# Minibinder design against a Marinobacter DUF1127 protein

The target was a DUF1127 domain-containing protein from Marinobacter.

Target sequence: MLKTTEQRATASMHPLAAMWERYSRRQQFRRMARHLLREKDDTLSDLGYDRHDLEGALRLPISTDAMQYIEMQRSKHAEEARRQRRRATTG

Starting binder sequence: MAEEERRRLEYELQELLKQLRIIARRMRKAAESGGSPEEEEELESERISYLKEYIRVLARLRRVEAELAAA

All structures and binding effects here are model predictions, and experiments might show something different.

## Step 1: Pro37Glu+Arg62Phe

The pair Pro37Glu+Arg62Phe underperformed the starting design in predicted binding. Both positions lay in the binder's second helix, where Pro37 had no stable contact with the target and Arg62 rested against target Arg31. The variant could not be placed on the target with confidence, so neither mutation could be singled out as the cause. The starting sequence remained the working design.

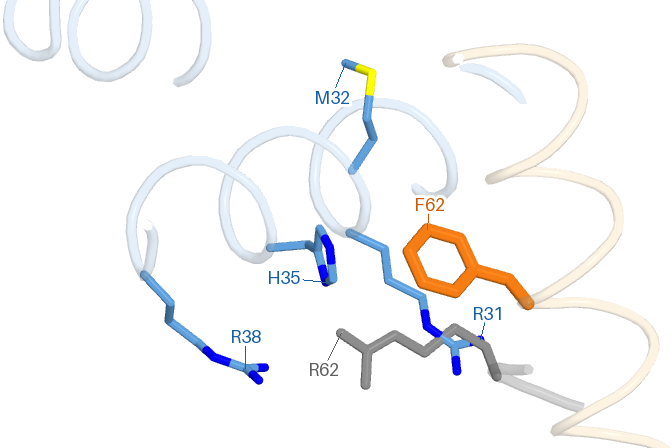
Arg62Phe beside target Arg31, Met32, His35 and Arg38, with the old side chain in gray, the new one in orange and target residues in blue. These views use one predicted model apiece and draw its polar contacts as dashes; only those that persist from model to model count as bonds in the text.

## Step 2: Ala31Glu+Pro37Glu

When Ala31Glu+Pro37Glu was applied, predicted binding went down. Ala31, in the binder's first helix, had only grazed target Arg82. A glutamate there might have paired with that arginine, but no reliable binding pose emerged. Pro37Glu was common to this step and the previous one, yet it had not been tested alone, so its role stayed uncertain. Both mutations were dropped.

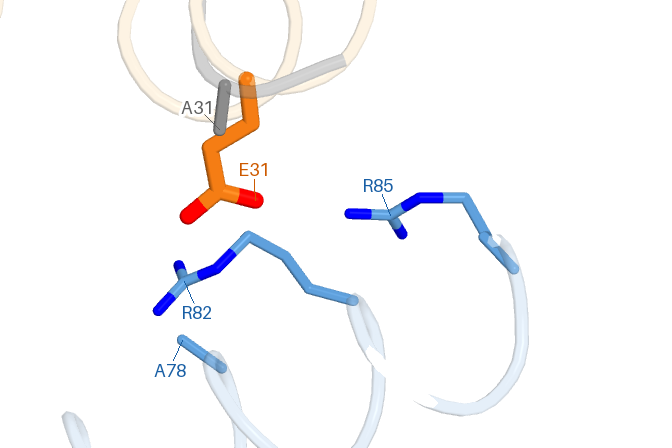
Ala31Glu near target Ala78, Arg82 and Arg85, with the variant overlaid on the earlier design's pose.

## Step 3: Arg62Glu

The model suggested that Arg62Glu left affinity for the target higher than before. Binder Arg62 had placed one positive side chain against another, Arg31 on a target helix. Glutamate kept that contact and added a salt bridge, and this better match of charges probably explained the gain. Elsewhere, binder Ile55 lost touch with target Phe29. Arg62Glu entered the working design.

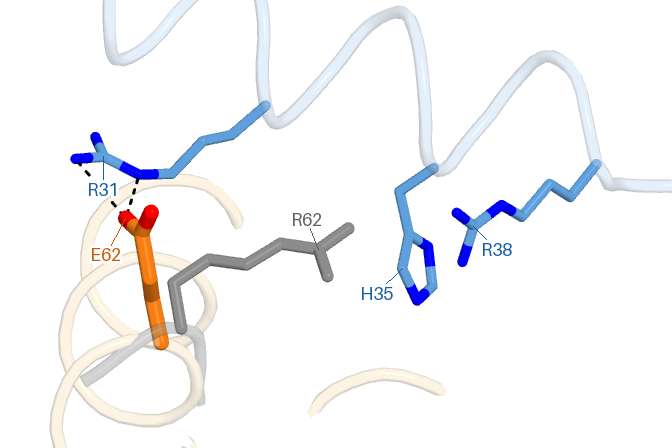
Arg62Glu with target Arg31, His35 and Arg38.

## Step 4: Glu44Ile

Introduced into the working design, Glu44Ile was a setback for predicted binding. Glu44, in the binder's second helix, had sat close to the like charge of target Glu71. Isoleucine removed that pairing but only brushed target Arg74. Binder Arg47 gained a hydrogen bond to the backbone of target Leu47, while binder Arg21 stopped packing against target Thr43.

Relieving an apparent repulsion was therefore not enough. A hydrophobic side chain may have been poorly suited to this charged patch, though the contacts did not settle the matter. Glu44 was retained.

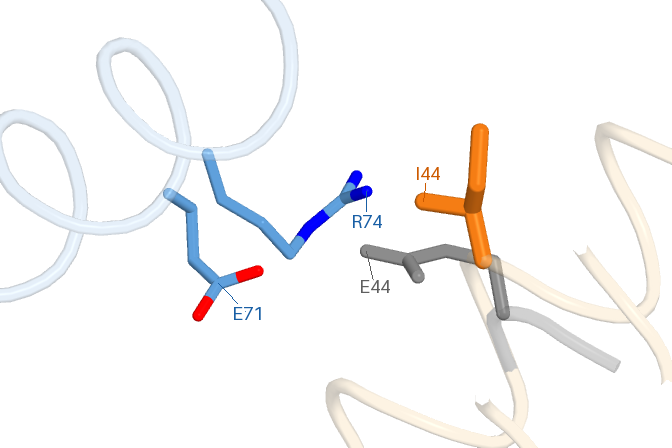
Glu44Ile with target Glu71 and Arg74.

## Step 5: Ala59Phe

Ala59Phe outperformed the working design in predicted binding. In that design, Ala59 on the binder's second helix made no consistent contact with the target. The much larger phenylalanine reached target Gln27, Gln28 and Arg31, and binder Leu13 also came to rest against target His35.

Glutamine and arginine have polar ends, but their carbon stems and flat end groups can lie against an aromatic ring. Covering this surface was the likely benefit. Ala59Phe was carried forward alongside Arg62Glu.

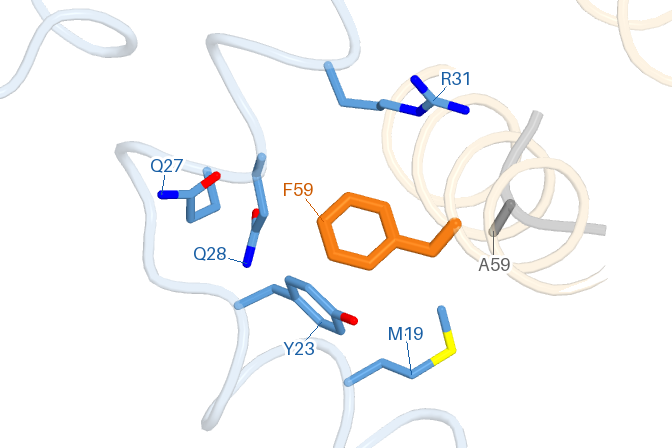
Ala59Phe with target Met19, Tyr23, Gln27, Gln28 and Arg31.

## Step 6: Ile55Phe+Arg63Met

With Ile55Phe+Arg63Met applied, predicted binding went up. Both sites were in the binder's second helix. Ile55 had touched target Gln28 and Met32, and phenylalanine kept both while extending to target Met67. Position 63 had no lasting target contact as either arginine or methionine. Binder Arg21 gained a hydrogen bond to target Thr43, whereas binder Leu51 lost its contact with target Met32 and binder Phe59 lost its contact with target Gln28.

Methionine packs well against aromatic rings, which made Phe55 a plausible source of the gain, but the paired change could not establish that. Both mutations joined the working design.

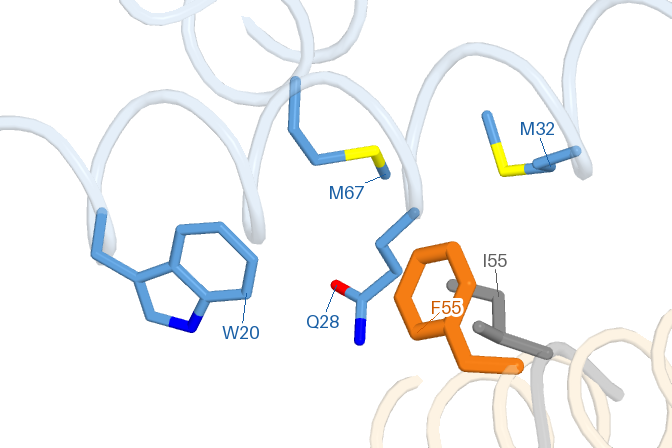
Ile55Phe with target Trp20, Gln28, Met32 and Met67.

## Step 7: Pro37Glu+Ile48Glu

The model put affinity far lower than before with Pro37Glu+Ile48Glu. Neither of these second-helix residues had held a contact with the target. Glu37 still made none, while Glu48 formed a salt bridge with target Arg74.

The binder also shifted. Its Leu20, Ala24 and Ala31 picked up target Leu47, Asp46 and Arg85, respectively. Meanwhile, binder Gln14 lost its hydrogen bond to target Glu39, Leu17 came away from the same glutamate, and Arg21 no longer packed against target Thr43. The new salt bridge apparently did not make up for the rearrangement, and either mutation could have been responsible. Neither was kept.

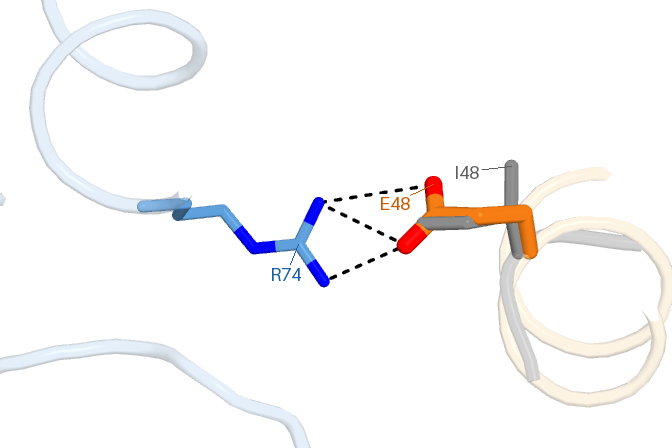
Ile48Glu with target Arg74, showing the old binder overlaid on the new pose.

## Step 8: Leu20Phe+Glu38Ser

Introduced together, Leu20Phe+Glu38Ser were a large setback for predicted binding. Leu20, in the binder's first helix, had made only slight contact with target Leu47, and Glu38, in the second, had no regular partner on the target. The variant had no dependable pose from which to separate the effects of the larger ring and the lost charge. The working design was unchanged.

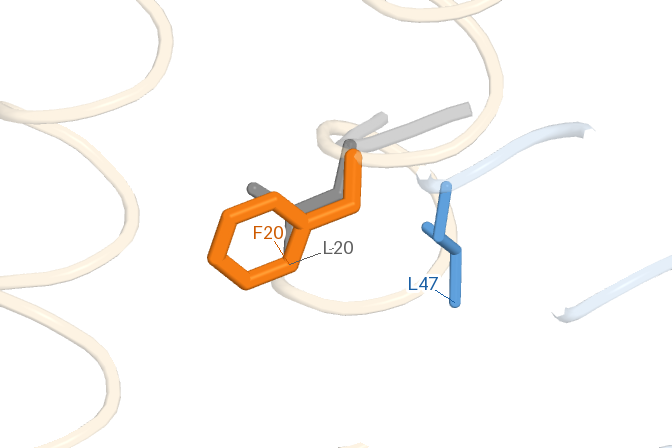
Leu20Phe with target Leu47.

## Step 9: Glu62Phe

Glu62Phe fell far short of the working design in predicted binding. The phenylalanine lay against target Arg31 and Met32 but could not form the glutamate's salt bridge with Arg31. The pose moved as well: binder Leu17 and Leu20 met target Leu47, and binder Ala24 met target Asp46. As in step 7, binder Gln14 and Leu17 let go of target Glu39, and binder Arg21 lost its packing against target Thr43.

Since glutamate had now done better than both arginine and phenylalanine, negative charge seemed to matter more here than added bulk. Glu62 stayed.

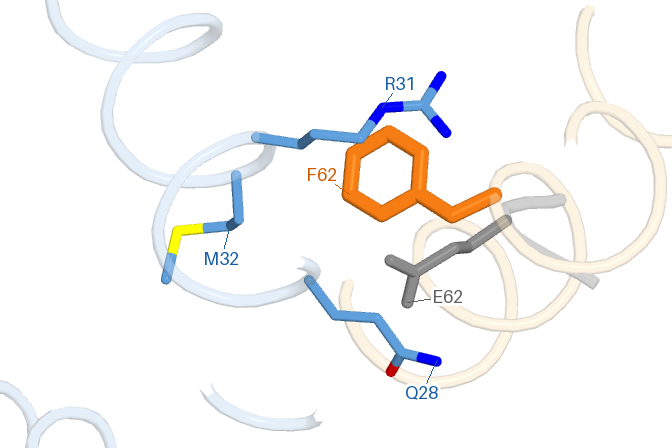
Glu62Phe with target Gln28, Arg31 and Met32, showing the old binder overlaid on the new pose.

## Step 10: Phe55Leu

When Phe55Leu was applied, predicted binding dropped sharply. Leucine still touched target Gln28 and Met32 and added Phe29, but it did not reach Met67. The hydrogen bond from binder Arg21 to target Thr43 also disappeared.

This single mutation showed that the prediction depended on the side chain at position 55, and that being hydrophobic was not sufficient. The ring's reach across both target methionines may have been what counted. Phe55 was retained.

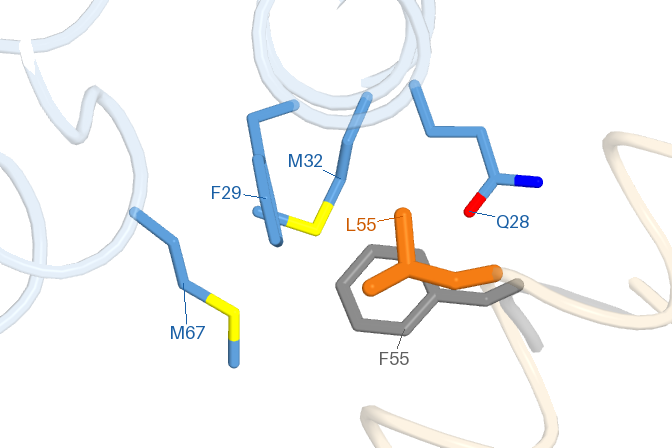
Phe55Leu with target Gln28, Phe29, Met32 and Met67.

## Step 11: Leu20Phe

The model suggested that Leu20Phe alone left affinity far lower than before. The light contact between binder Leu20 and target Leu47 might have looked like room for a bigger side chain, but the variant again lacked a trustworthy pose. Leu20Phe was thus enough to produce the kind of loss seen in step 8, without Glu38Ser. The ring may have crowded the interface or disturbed the binder's own helices, though no contacts were available to confirm either idea. Leu20 stayed.

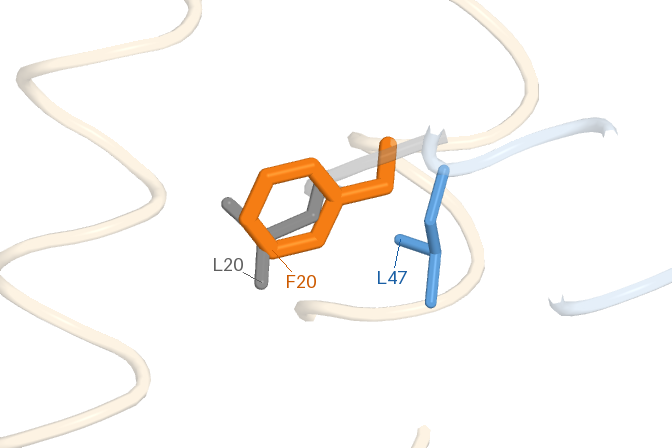
Leu20Phe, as a single mutation, with target Leu47.

## Step 12: Phe55Trp

Introduced into the working design, Phe55Trp was a setback for predicted binding. Tryptophan kept target Met32 and Met67, gave up Gln28, and added Phe29, Leu36 and Tyr49, including a hydrogen bond to the tyrosine. The binder shifted, bringing its Leu17 against target Thr43 and Leu47 and its Leu20 against target Leu47. Once more, binder Gln14 and Leu17 left target Glu39, and binder Arg21 stopped packing against target Thr43.

The larger ring seemed to win local contacts at the cost of displacing the first helix. Phenylalanine, between leucine and tryptophan in size, remained in the working design.

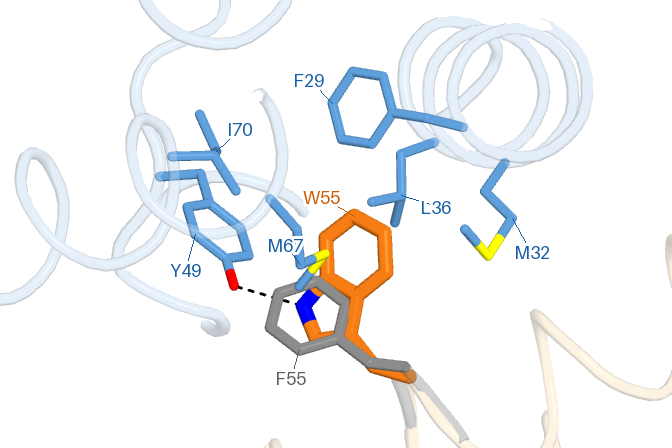
Phe55Trp with target Phe29, Met32, Leu36, Tyr49, Met67 and Ile70, showing the old binder overlaid on the new pose.

## Step 13: Glu40Met+Glu62Phe

The pair Glu40Met+Glu62Phe underperformed the working design by a wide margin in predicted binding. Glu40, in the binder's second helix, had no persistent target contact, whereas Glu62 had supplied the salt bridge to target Arg31. The model could not settle on a pose for the variant. Glu62Phe had already caused a large predicted loss on its own, so the result said little about Glu40Met. Both were discarded.

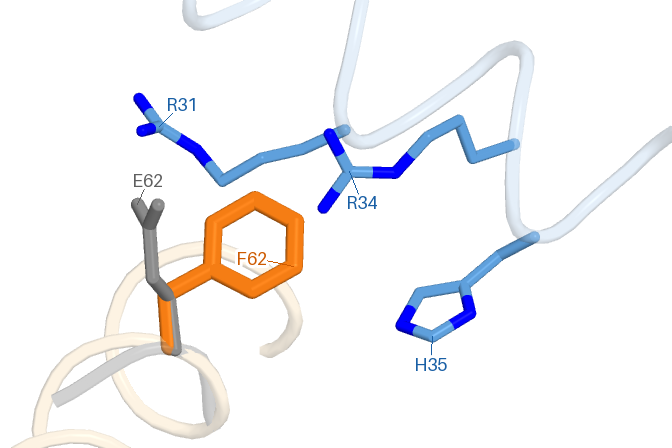
Glu62Phe with target Arg31, Arg34 and His35, showing the variant overlaid on the earlier design's pose.

## Step 14: Arg21Lys

With Arg21Lys applied, predicted binding fell steeply. Arg21, in the binder's first helix, had formed a salt bridge with target Asp46 and a hydrogen bond to Thr43, while lying against both residues and Leu47. Lysine preserved the positive charge, yet the variant could not be positioned reliably. The site probably needed arginine's broad, flat guanidinium group, which can donate hydrogen bonds to several partners at once. Arg21 was kept.

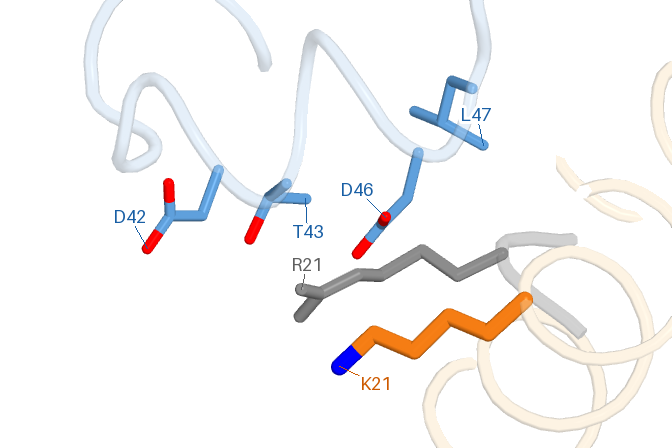
Arg21Lys with target Asp42, Thr43, Asp46 and Leu47.

## Step 15: Arg21Tyr

According to the model, Arg21Tyr left affinity far lower than before. Tyrosine offered a flat surface and a hydroxyl group, but no positive charge to pair with target Asp46, and no convincing pose was found. Together with the lysine result, this suggested that the site relied on arginine's combination of charge, reach and hydrogen bonding. The working design kept Arg21.

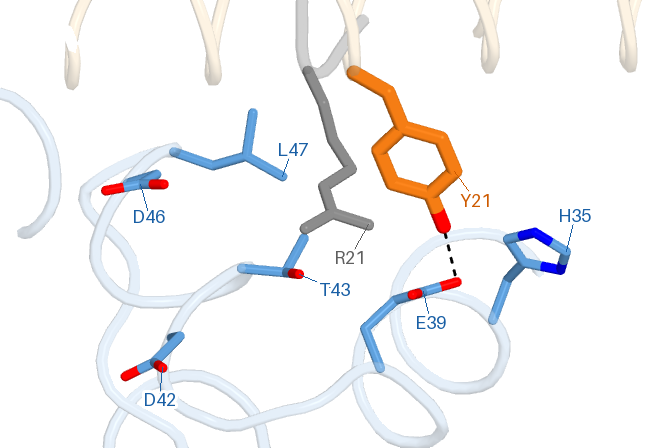
Arg21Tyr with target His35, Glu39, Asp42, Thr43, Asp46 and Leu47.

## Step 16: Glu41Asp

Introduced into the working design, Glu41Asp was roughly neutral for predicted binding. Neither side chain at this position in the binder's second helix engaged the target consistently. Binder Arg28 lost its packing against target Asp46, with little apparent cost. Shortening a side chain away from the interface while preserving its charge seemed to matter little, and the mutation was not adopted.

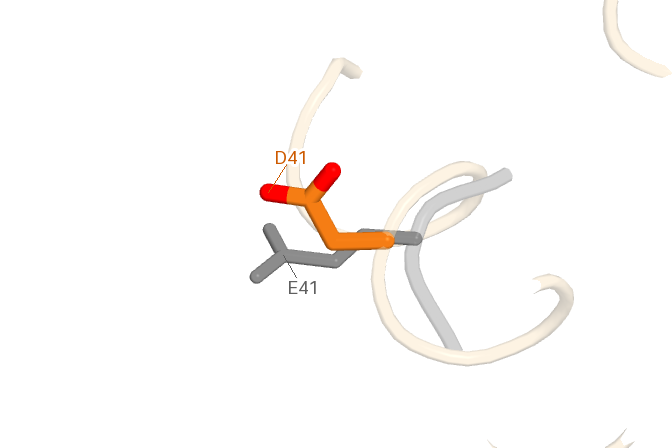
Glu41Asp, with no target residue close enough to be drawn.

## Final design

The best design overall was the one reached in step 6, carrying Ile55Phe+Ala59Phe+Arg62Glu+Arg63Met. It was predicted to bind far better than the starting design, and its interface was modelled with confidence.

Final binder sequence: MAEEERRRLEYELQELLKQLRIIARRMRKAAESGGSPEEEEELESERISYLKEYFRVLFRLEMVEAELAAA

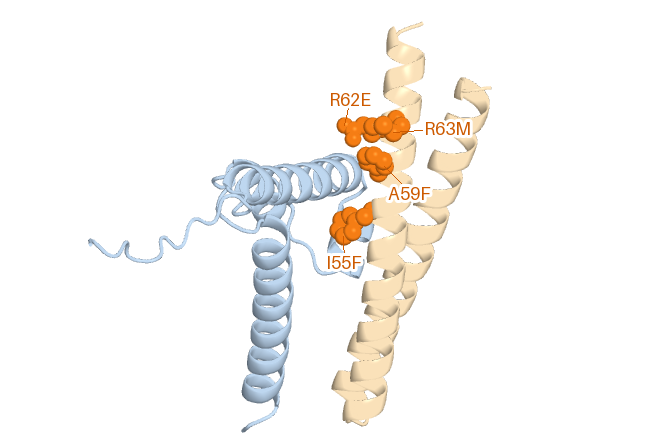
The whole final complex, with the target in pale blue, the binder in pale orange and the side chains that differ from the start as orange spheres.

## What this target wanted from a binder

On the binder's first helix, the predictions favored positive and polar side chains facing the target's acidic stretch. Arg21, Arg25 and Arg28 all formed salt bridges with target Asp46, and Arg21, which also hydrogen-bonded to Thr43, tolerated neither lysine nor tyrosine. Binder Gln14 and Leu17 held target Glu39, and binder Leu13 lay against target His35.

On the second helix, the predictions favored hydrophobic side chains of the right size, flanked by complementary charges. Phenylalanine suited position 55, spanning target Gln28, Met32 and Met67, and position 59, against target Arg31. Position 62 did best as a glutamate paired with that same arginine. Binder Tyr54 and Leu58 together covered target Arg31, Met32, His35 and Leu36, and binder Arg47 paired with target Glu71, although these positions were not varied.

The predictions disfavored phenylalanine at binder positions 20 and 62, leucine or tryptophan at 55, and isoleucine at 44. Pro37Glu appeared only in variants predicted to bind worse, but was never tested alone. Every variant that shifted the pose and lost the contacts with target Glu39 was also predicted to bind worse, so the model favored adding contacts while leaving the first helix in place.